# Editing a minibinder against 5-formyltetrahydrofolate cyclo-ligase

The starting design was a 65-residue minibinder with two helices resting against a 5-formyltetrahydrofolate cyclo-ligase from the Bacteroidota/Chlorobiota group. All structures and binding changes described here were computed, not observed in experiments.

Target sequence: MTTKEQMRKRMKELRESLSKRDVRERSQRVRENLLSLPEFFRAETVHTYVSSKNNEVDTHDVIRLLLKQKKRVVVPIADTGTKQMRHGEIFSLSELVPGSYGILEPKMYRPVSPRVLEVVVVPALAVDQKGNRLGFGAGFYDRFLRDLGIPSVALAYDFQVVDDVPSEETDVPVSFIVTESSIIKCRN

Starting binder: VRRRRRRDSFSERELRELRRFFYKLMDVFFKKIEKNGGGGNSVEARKIRRAFYKFFLKVLDKLDQ

Predicted starting complex, target first:
Amino acid sequence: MTTKEQMRKRMKELRESLSKRDVRERSQRVRENLLSLPEFFRAETVHTYVSSKNNEVDTHDVIRLLLKQKKRVVVPIADTGTKQMRHGEIFSLSELVPGSYGILEPKMYRPVSPRVLEVVVVPALAVDQKGNRLGFGAGFYDRFLRDLGIPSVALAYDFQVVDDVPSEETDVPVSFIVTESSIIKCRN
Amino acid sequence: VRRRRRRDSFSERELRELRRFFYKLMDVFFKKIEKNGGGGNSVEARKIRRAFYKFFLKVLDKLDQ
């Protein structure tokens, strides 16, 4: 098992040990910190993952708030055939249905060019203070974030912040990390 | 004297423009604080900026009524 695979397994185990109450309370604190970040609250077109599994930091209330403010919300659509991420706009969480790998995706595909995005909120299994991020291993976000030129924000619990995430030349670091206790501006 | 309610609420474009104008105003304000040693990028300053934004949104909501 590679070092990355070992870290993924450990972080998945730690996240699965959280109760539903833990997820709710920790996610509320992460949300409060995210909403205080100018790079996030200034954005009018926001790309974000839709939390759905493995006790990841919840994004549903943030999505509802953005939609209430009449901001644009864009979500990822994983295409297993091409190994590429598509980007679809939603106007309500009720549009979302289970898709590839049980990841929620919109029933109706409304494509959005990456050029109009102003911030990207990304999931992570582990992050370090340099902005290195360990995902589920398919490389979708690394390809998406490469040459994007806008802020990226990883949402994580405090225990997912580690000293050093194994990184490769093709990995793209995030701009910010937001946890229940802190906002980390990554130096890169 | 009649209470009037208009359904002439702010459009998506108008809200975007007002929010962007507000952010520019806040940038000038907090840059001035930072130059005077106020710590414009601190956790506290970020929360204060958020509070001003929440107040601004509340004002916009009242104008729609």
């Amino acid at each position: 098992m590679t070092t990355k695979e070992q870290m993924r397994k450990r972080m998945k185990e730690l996240r699965e040990s959280l109760s539903k109450r833990d997820v709710r309370e920790r996610s509320q604190r992460v949300r409060e910190n995210l909403l205080s970040l100018p790079e996030f609250f200034r954005a009018e077109t926001v790309h974000t993952y839709v939390s759905s599994k493995n006790n990841e930091v919840d994004t549903h209330d943030v999505i509802r708030l953005l939609l209430k403010q009449k901001k644009r919300v864009v979500v990822p659509i994983a295409d297993t055939g091409t190994k590429q991420m598509r980007h679809g706009e939603i106007f309500s969480l009720s549009e979302l249905v289970p898709g590839s790998y049980g990841i929620l995706e919109p029933k109706m595909y409304r494509p959005v060019s990456p050029r109009v995005l102003e911030v990207v909120v990304v999931p992570a299994l582990a992050v370090d203070q340099k902005g290195n991020r360990l995902g589920f291993g398919a490389g979708f976000y690394d390809r998406f974030l490469r040459d994007l030129g806008i802020p990226s924000v990883a949402l994580a619990y405090d225990f997912q912040v580690v000293d050093d995430v194994p990184s490769e030349e093709t990995d793209v670091p995030v701009s910010f990390i937001v946890t229940e206790s802190s906002i980390i501006k990554c130096r890169n | 004297v009649r209470r009037r309610r208009r359904r002439d609420s702010f459009s998506e474009r108008e809200l975007r423009e007002l929010r962007r104008f507000f952010y520019k105003l806040m940038d000038v304000f907090f840059k001035k604080i930072e130059k005077n040693g106020g710590g414009g990028n601190s956790v506290e300053a970020r929360k204060i900026r958020r509070a001003f934004y929440k107040f601004f949104l509340k004002v916009l909501d009242k104008l729609d009524q």

On the binder's first helix, R19 formed a salt bridge with target E44 and a hydrogen bond to the backbone of target Q69, while Y23 and D27 met target R42. On the second, R50 lay against target L35 and S36, Y53 against target F41, and L57 against target Q69. Each round edited the best binder so far, called the reference.

## Round 1

The edits were R50F, K54R and L57F. Binder R50 had hydrogen-bonded to the backbone of target L35, L57 had touched target Q69, and K54 had no stable partner.

Given these edits, the model expected diminished binding. It could not place the variant reliably, so no contacts explained the loss, and the start remained the reference.

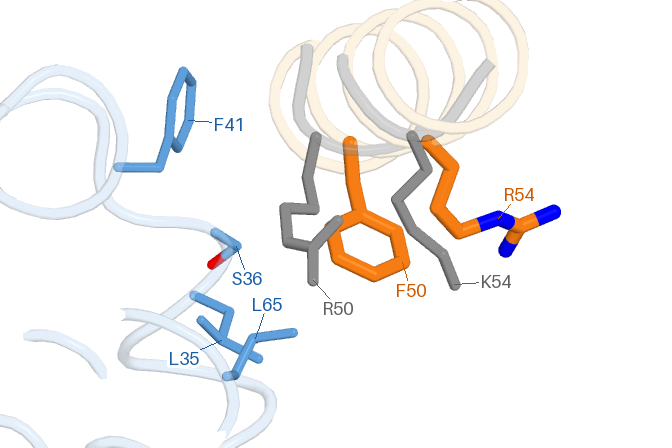
R50F and K54R laid onto the earlier pose near target L35, S36, F41 and L65, with old side chains gray, new ones orange and target residues blue. Here and below, any dashes link polar atoms that lie close in one sampled model; the discussion ignores those that don't recur across predictions.

## Round 2

R50F and K54R were next combined with Y23D. Binder Y23 had rested on target F41 and R42 and hydrogen-bonded to the F41 backbone.

Binding was expected to decrease relative to the reference, which was kept. The pose was again uncertain. The edits shared with round 1 were possible causes, but neither had been tested alone.

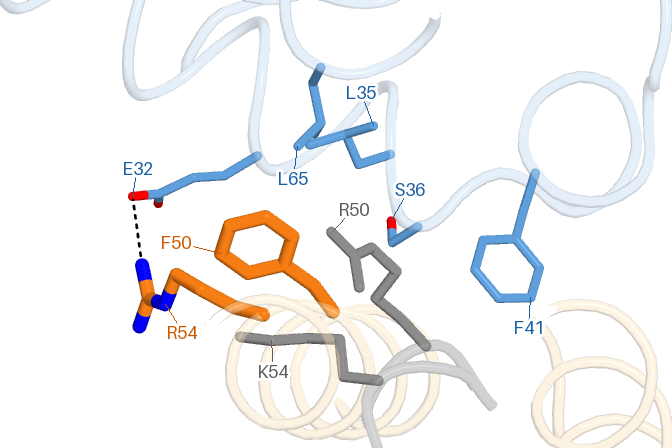
R50F and K54R beside target E32, L35, S36, F41 and L65.

## Round 3

Y23D was joined by R46T and D61L. Besides Y23's contacts with target F41 and R42, binder R46 had touched target I183, while D61 made no lasting contact.

This sequence was predicted to bind more tightly and became the reference. In a shifted pose, binder D23 formed a salt bridge with target R42, L61 lay against target K68 and Q69, and T46 had no steady partner. Binder R19 and F22 gained contact with target F41. The new charge pair probably helped, as may leucine's packing against long polar side chains, though their contributions could not be separated.

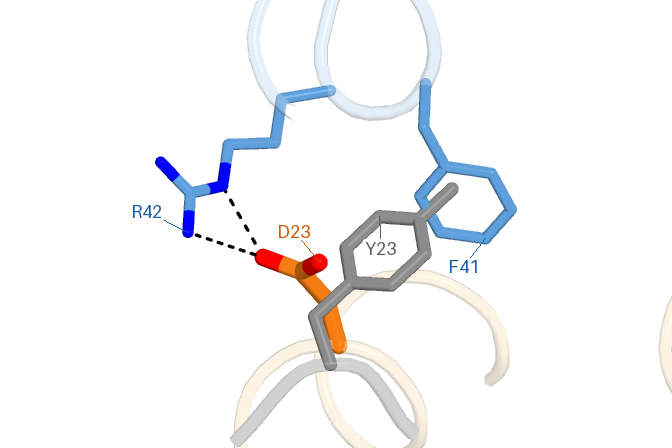
Y23D with target F41 and R42, the old binder laid onto the new pose.

## Round 4

The edits were L15E, F22L and L61F. Binder L15 had rested on target Q69 and K70, F22 on target F41, and L61 on target K68 and Q69.

In simulations, the variant bound far less favorably than the reference and was dropped. No dependable pose emerged. Changing the charge or shape of these hydrophobic side chains may have disrupted their fit.

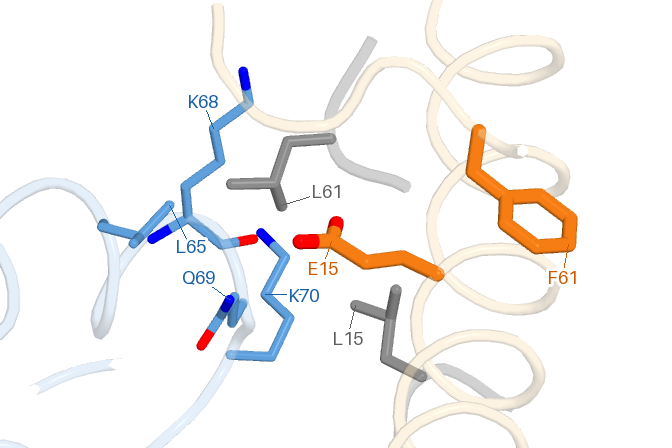
L15E and L61F near target L65, K68, Q69 and K70.

## Round 5

This round combined S11V, R19L, F56L and L61N. Binder R19 had linked target E44 and Q69, F56 had met target F41, L61 had met target K68 and Q69, and S11 had grazed target K70.

The edits left the predicted hold much looser, and the reference stood. The model found no clear placement. Leucine cannot supply arginine's salt bridge or side-chain hydrogen bonds, a plausible cost alongside the reduced hydrophobic surface at 56 and 61.

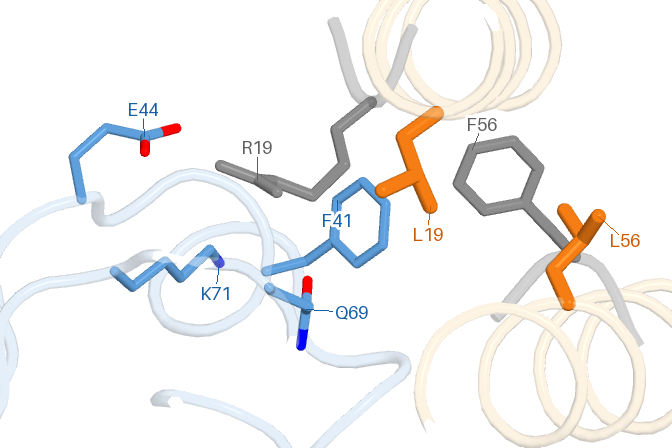
R19L and F56L laid onto the earlier pose, with target F41, E44, Q69 and K71.

## Round 6

F22M, R49E and R50F came next. Binder F22 had touched target F41, and R49 had skimmed target S36 and P38. R50 by now lay against target E32 and hydrogen-bonded to target N33.

The predicted verdict was severe impairment, so none was kept. Without a trustworthy pose, the cause stayed unclear, although losing the aromatic ring beside target F41 was one candidate.

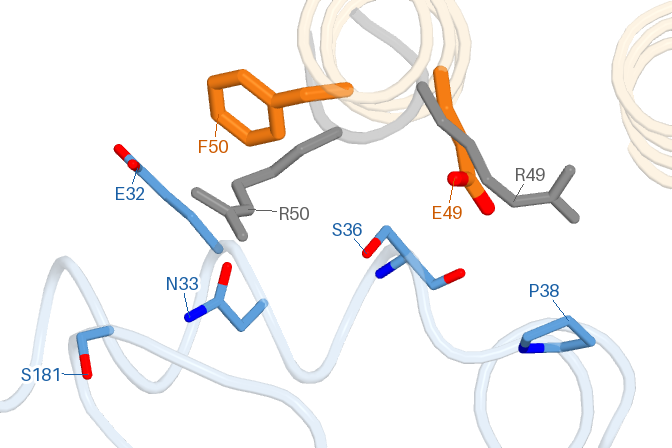
R50F and R49E laid onto the earlier pose, near target E32, N33, S36 and P38.

## Round 7

The edits were F10Y, R19K, D27E and D64H. Binder F10's backbone had hydrogen-bonded to target K70, R19 had paired with target E44, and D27 with target R42. D64 had only brushed target K68 and K70.

Given these edits, the model expected greatly diminished binding and settled on no pose, leaving the reference unchanged. Lysine keeps arginine's charge but lacks its broad hydrogen-bonding group, so charge alone may not have sufficed at 19.

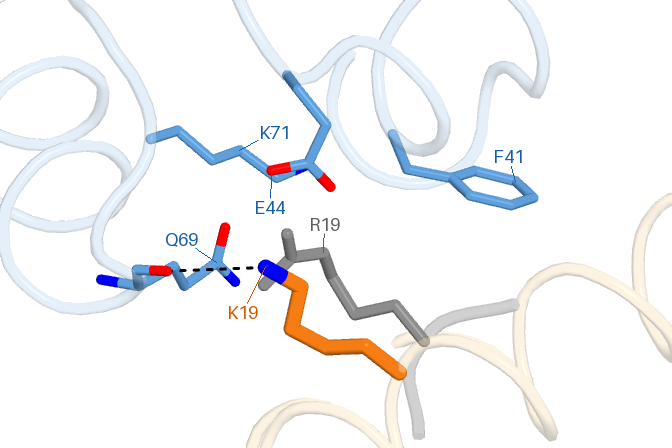
R19K with target F41, E44, Q69 and K71.

## Round 8

This variant carried E12L, R16M and Y53K. Binder E12 had contacted target K70, R16 target E44, and Y53 target S36 and F41.

Binding was expected to fall far below that of the reference, and the edits were discarded. The placement was unresolved. Replacing a flat ring with a charged chain beside target F41 may have hurt, as may removing the positive charge near target E44.

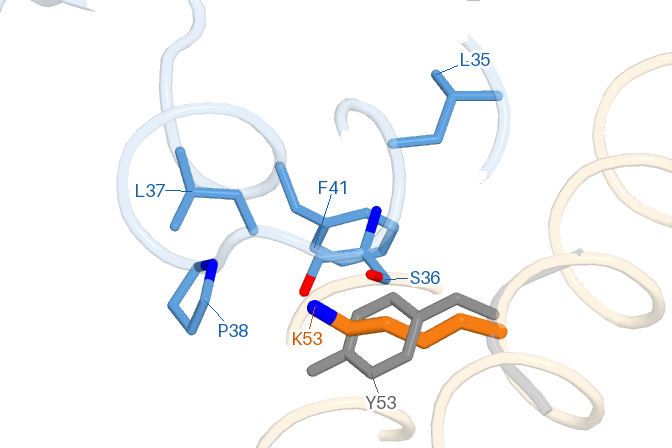
Y53K laid onto the earlier pose, with target L35, S36, L37, P38 and F41.

## Round 9

F10W, S11W and R16N altered the beginning of the first helix. Binder F10 and S11 had sat by target K70, and R16 against target E44.

The sequence was predicted to bind far more loosely and was set aside. It had no reliable pose to inspect. The tryptophans may have been too bulky, or the short, neutral asparagine a poor partner for target E44.

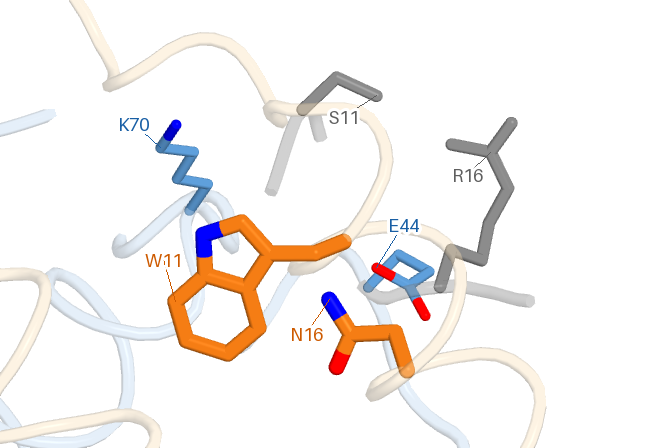
R16N and S11W laid onto the earlier pose, beside target E44 and K70.

## Round 10

The edits were S11D, E12D and D27N. Binder S11 and E12 had bordered target K70, and D27 had formed a salt bridge with target R42.

In simulations, the variant bound much less favorably, so the reference stayed. No convincing complex was found. Neutralizing D27 may have mattered, and adding an acid near target K70 evidently did not rescue the combination.

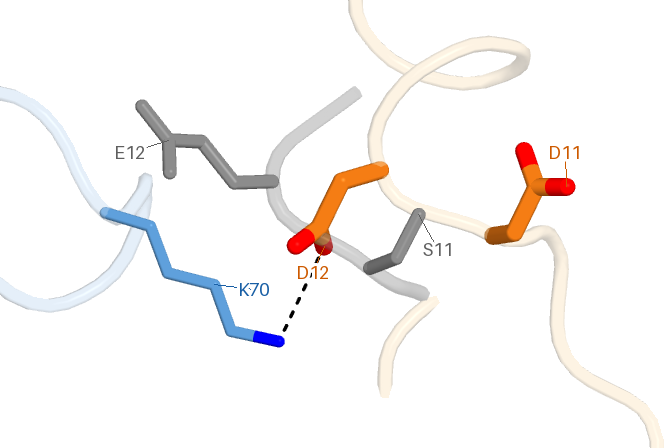
E12D and S11D beside target K70.

## Round 11

This round brought E12H, R16N and L57A. Binder E12 had touched target K70, R16 target E44, and L57 target L35, F41 and Q69.

The edits left the predicted hold looser and were not retained. The pose shifted: binder H12 met target K68, N16 left target E44, and A57 scarcely reached target L35 and F41. Binder R20 gained a salt bridge with target E44, but R19 lost its hydrogen bond to the target's Q69 backbone. Alanine probably left the hydrophobic patch underfilled.

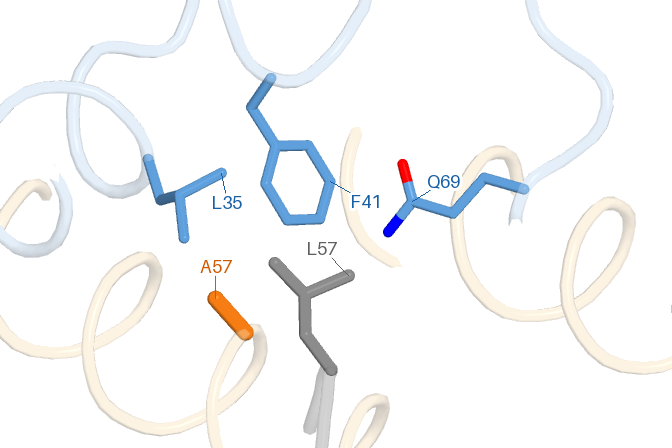
L57A with target L35, F41 and Q69.

## Round 12

The edits were F10Q, R50F, L57N and D64A. Binder F10 had bonded through its backbone to target K70, and R50 had engaged target E32 and N33. L57 had met target L35, F41 and Q69, while D64 had grazed target K68 and K70.

The predicted verdict was improvement, making this the reference. The pose moved, and binder F50 lay on target S36, P38 and I183. Binder N57 still touched target L35 and F41, adding hydrogen bonds to the L35 backbone and to Q69. Binder Q10 lost steady contact, and A64 remained peripheral.

The ring at 50 plausibly suited the nonpolar proline and isoleucine. Yet R50F had appeared in three losing variants, so any benefit apparently depended on the accompanying edits.

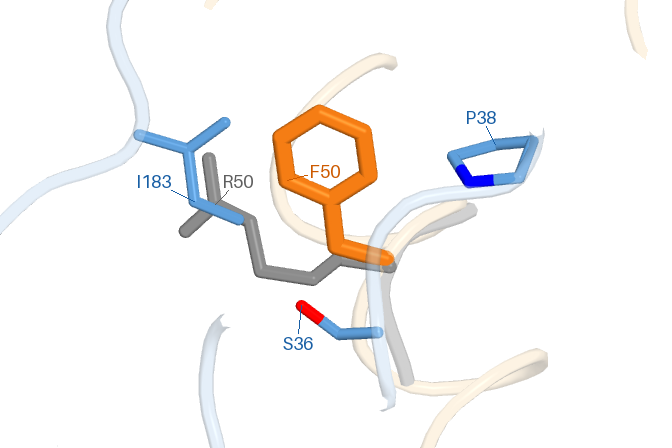
R50F with target S36, P38 and I183, the old binder laid onto the new pose.

## Round 13

This variant combined R6N, E12K, F50L and Y53F. Binder R6 had brushed target R72, E89 and F91, and E12 had touched target K70. F50 had covered target S36, P38 and I183, and Y53 target S36, P38 and F41.

Given these edits, the model expected diminished binding, and the reference was kept. Binder F53 preserved the tyrosine's contacts, but L50 only skimmed target S36. Binder N6 lost contact, and K12 hardly met target K70. Leucine's shorter reach was a likely cost, possibly compounded by repulsion between the lysines.

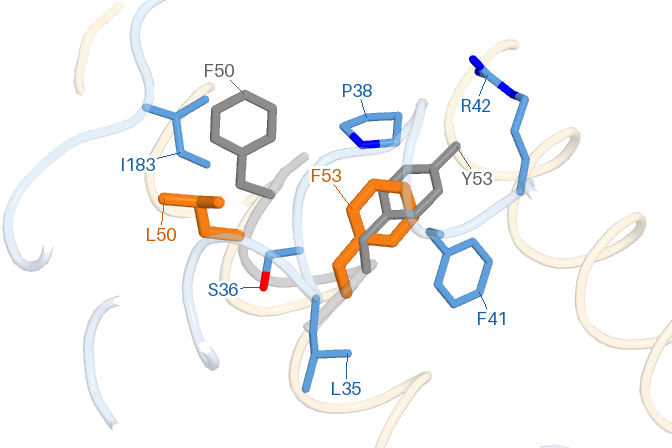
Y53F and F50L with target S36, P38, F41 and I183.

## Round 14

The edits were E12A, A51S and N57F. Binder E12 had rested on target K70, A51 had no stable partner, and N57 had hydrogen-bonded to target L35 and Q69.

Binding was expected to increase, and the variant became the reference. Binder F57 lay against target L35, F41, L65 and Q69, with its backbone hydrogen-bonded to Q69. Binder A12 still touched target K70, S51 made no steady contact, and K58 gained a salt bridge with target E32.

The larger ring probably filled the hydrophobic patch more completely. Phenylalanine at 57 had also been part of round 1's loss, however, so its value seemed to depend on context.

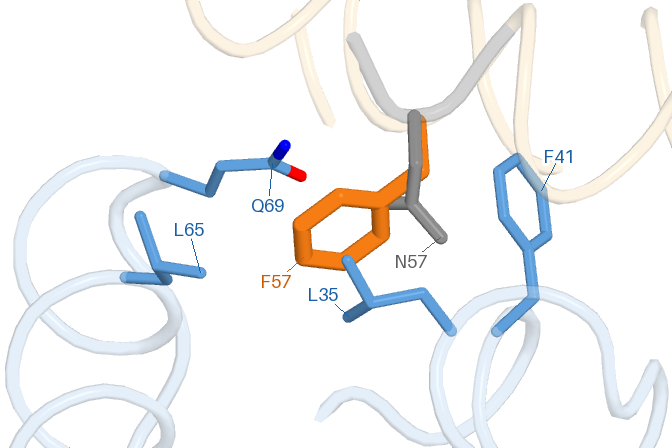
N57F with target L35, F41, L65 and Q69.

## Round 15

The edits were R16H, F22N, L60V and L61F. Binder R16 had touched target E44, F22 and L60 target F41, and L61 target L65 and K68.

This sequence was predicted to bind far more loosely and was dropped. Its pose was uncertain. Smaller side chains at 22 and 60 may have uncovered target F41, and L61F, also present in round 4, may have fitted poorly.

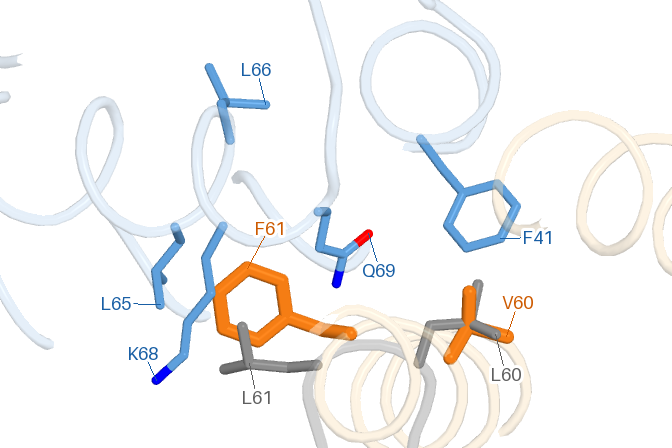
L61F and L60V laid onto the earlier pose, near target F41, L65, K68 and Q69.

## The resulting design

The best design came from round 14 and was predicted to bind far better than the start, with a confidently modelled interface. It carried F10Q, E12A, Y23D, R46T, R50F, A51S, L57F, D61L and D64A.

Final binder: VRRRRRRDSQSARELRELRRFFDKLMDVFFKKIEKNGGGGNSVEATKIRFSFYKFFFKVLLKLAQ

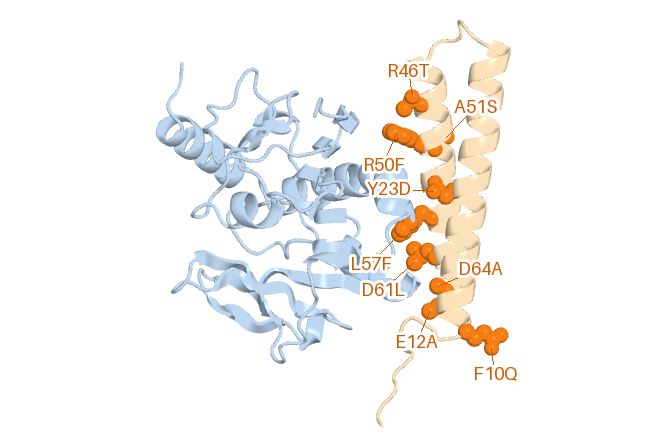
The final complex, with the target pale blue, the binder pale orange and side chains that differ from the start as orange spheres.

## What this target wants

The predictions favored a hydrophobic core around target F41, supplied by binder F22, Y53, F56, F57 and L60. They also favored phenylalanine at binder position 50, reaching target P38 and I183, and leucines at 15 and 61 along the target's surface from L65 to K70.

Around that core, they favored complementary charges: binder R16 and R19 by target E44, D23 by target R42, and K54 and K58 by target E32. Binder R19 also hydrogen-bonded to target Q69.

Every variant that replaced binder R16, R19, F22, K54 or L61 was predicted to bind worse, as were those with leucine at 50, lysine at 53 or alanine at 57. Since no edit was tested alone, these were warnings about combinations. On that evidence, the predictions favored preserving the charge pairs and avoiding small or charged side chains in the hydrophobic core.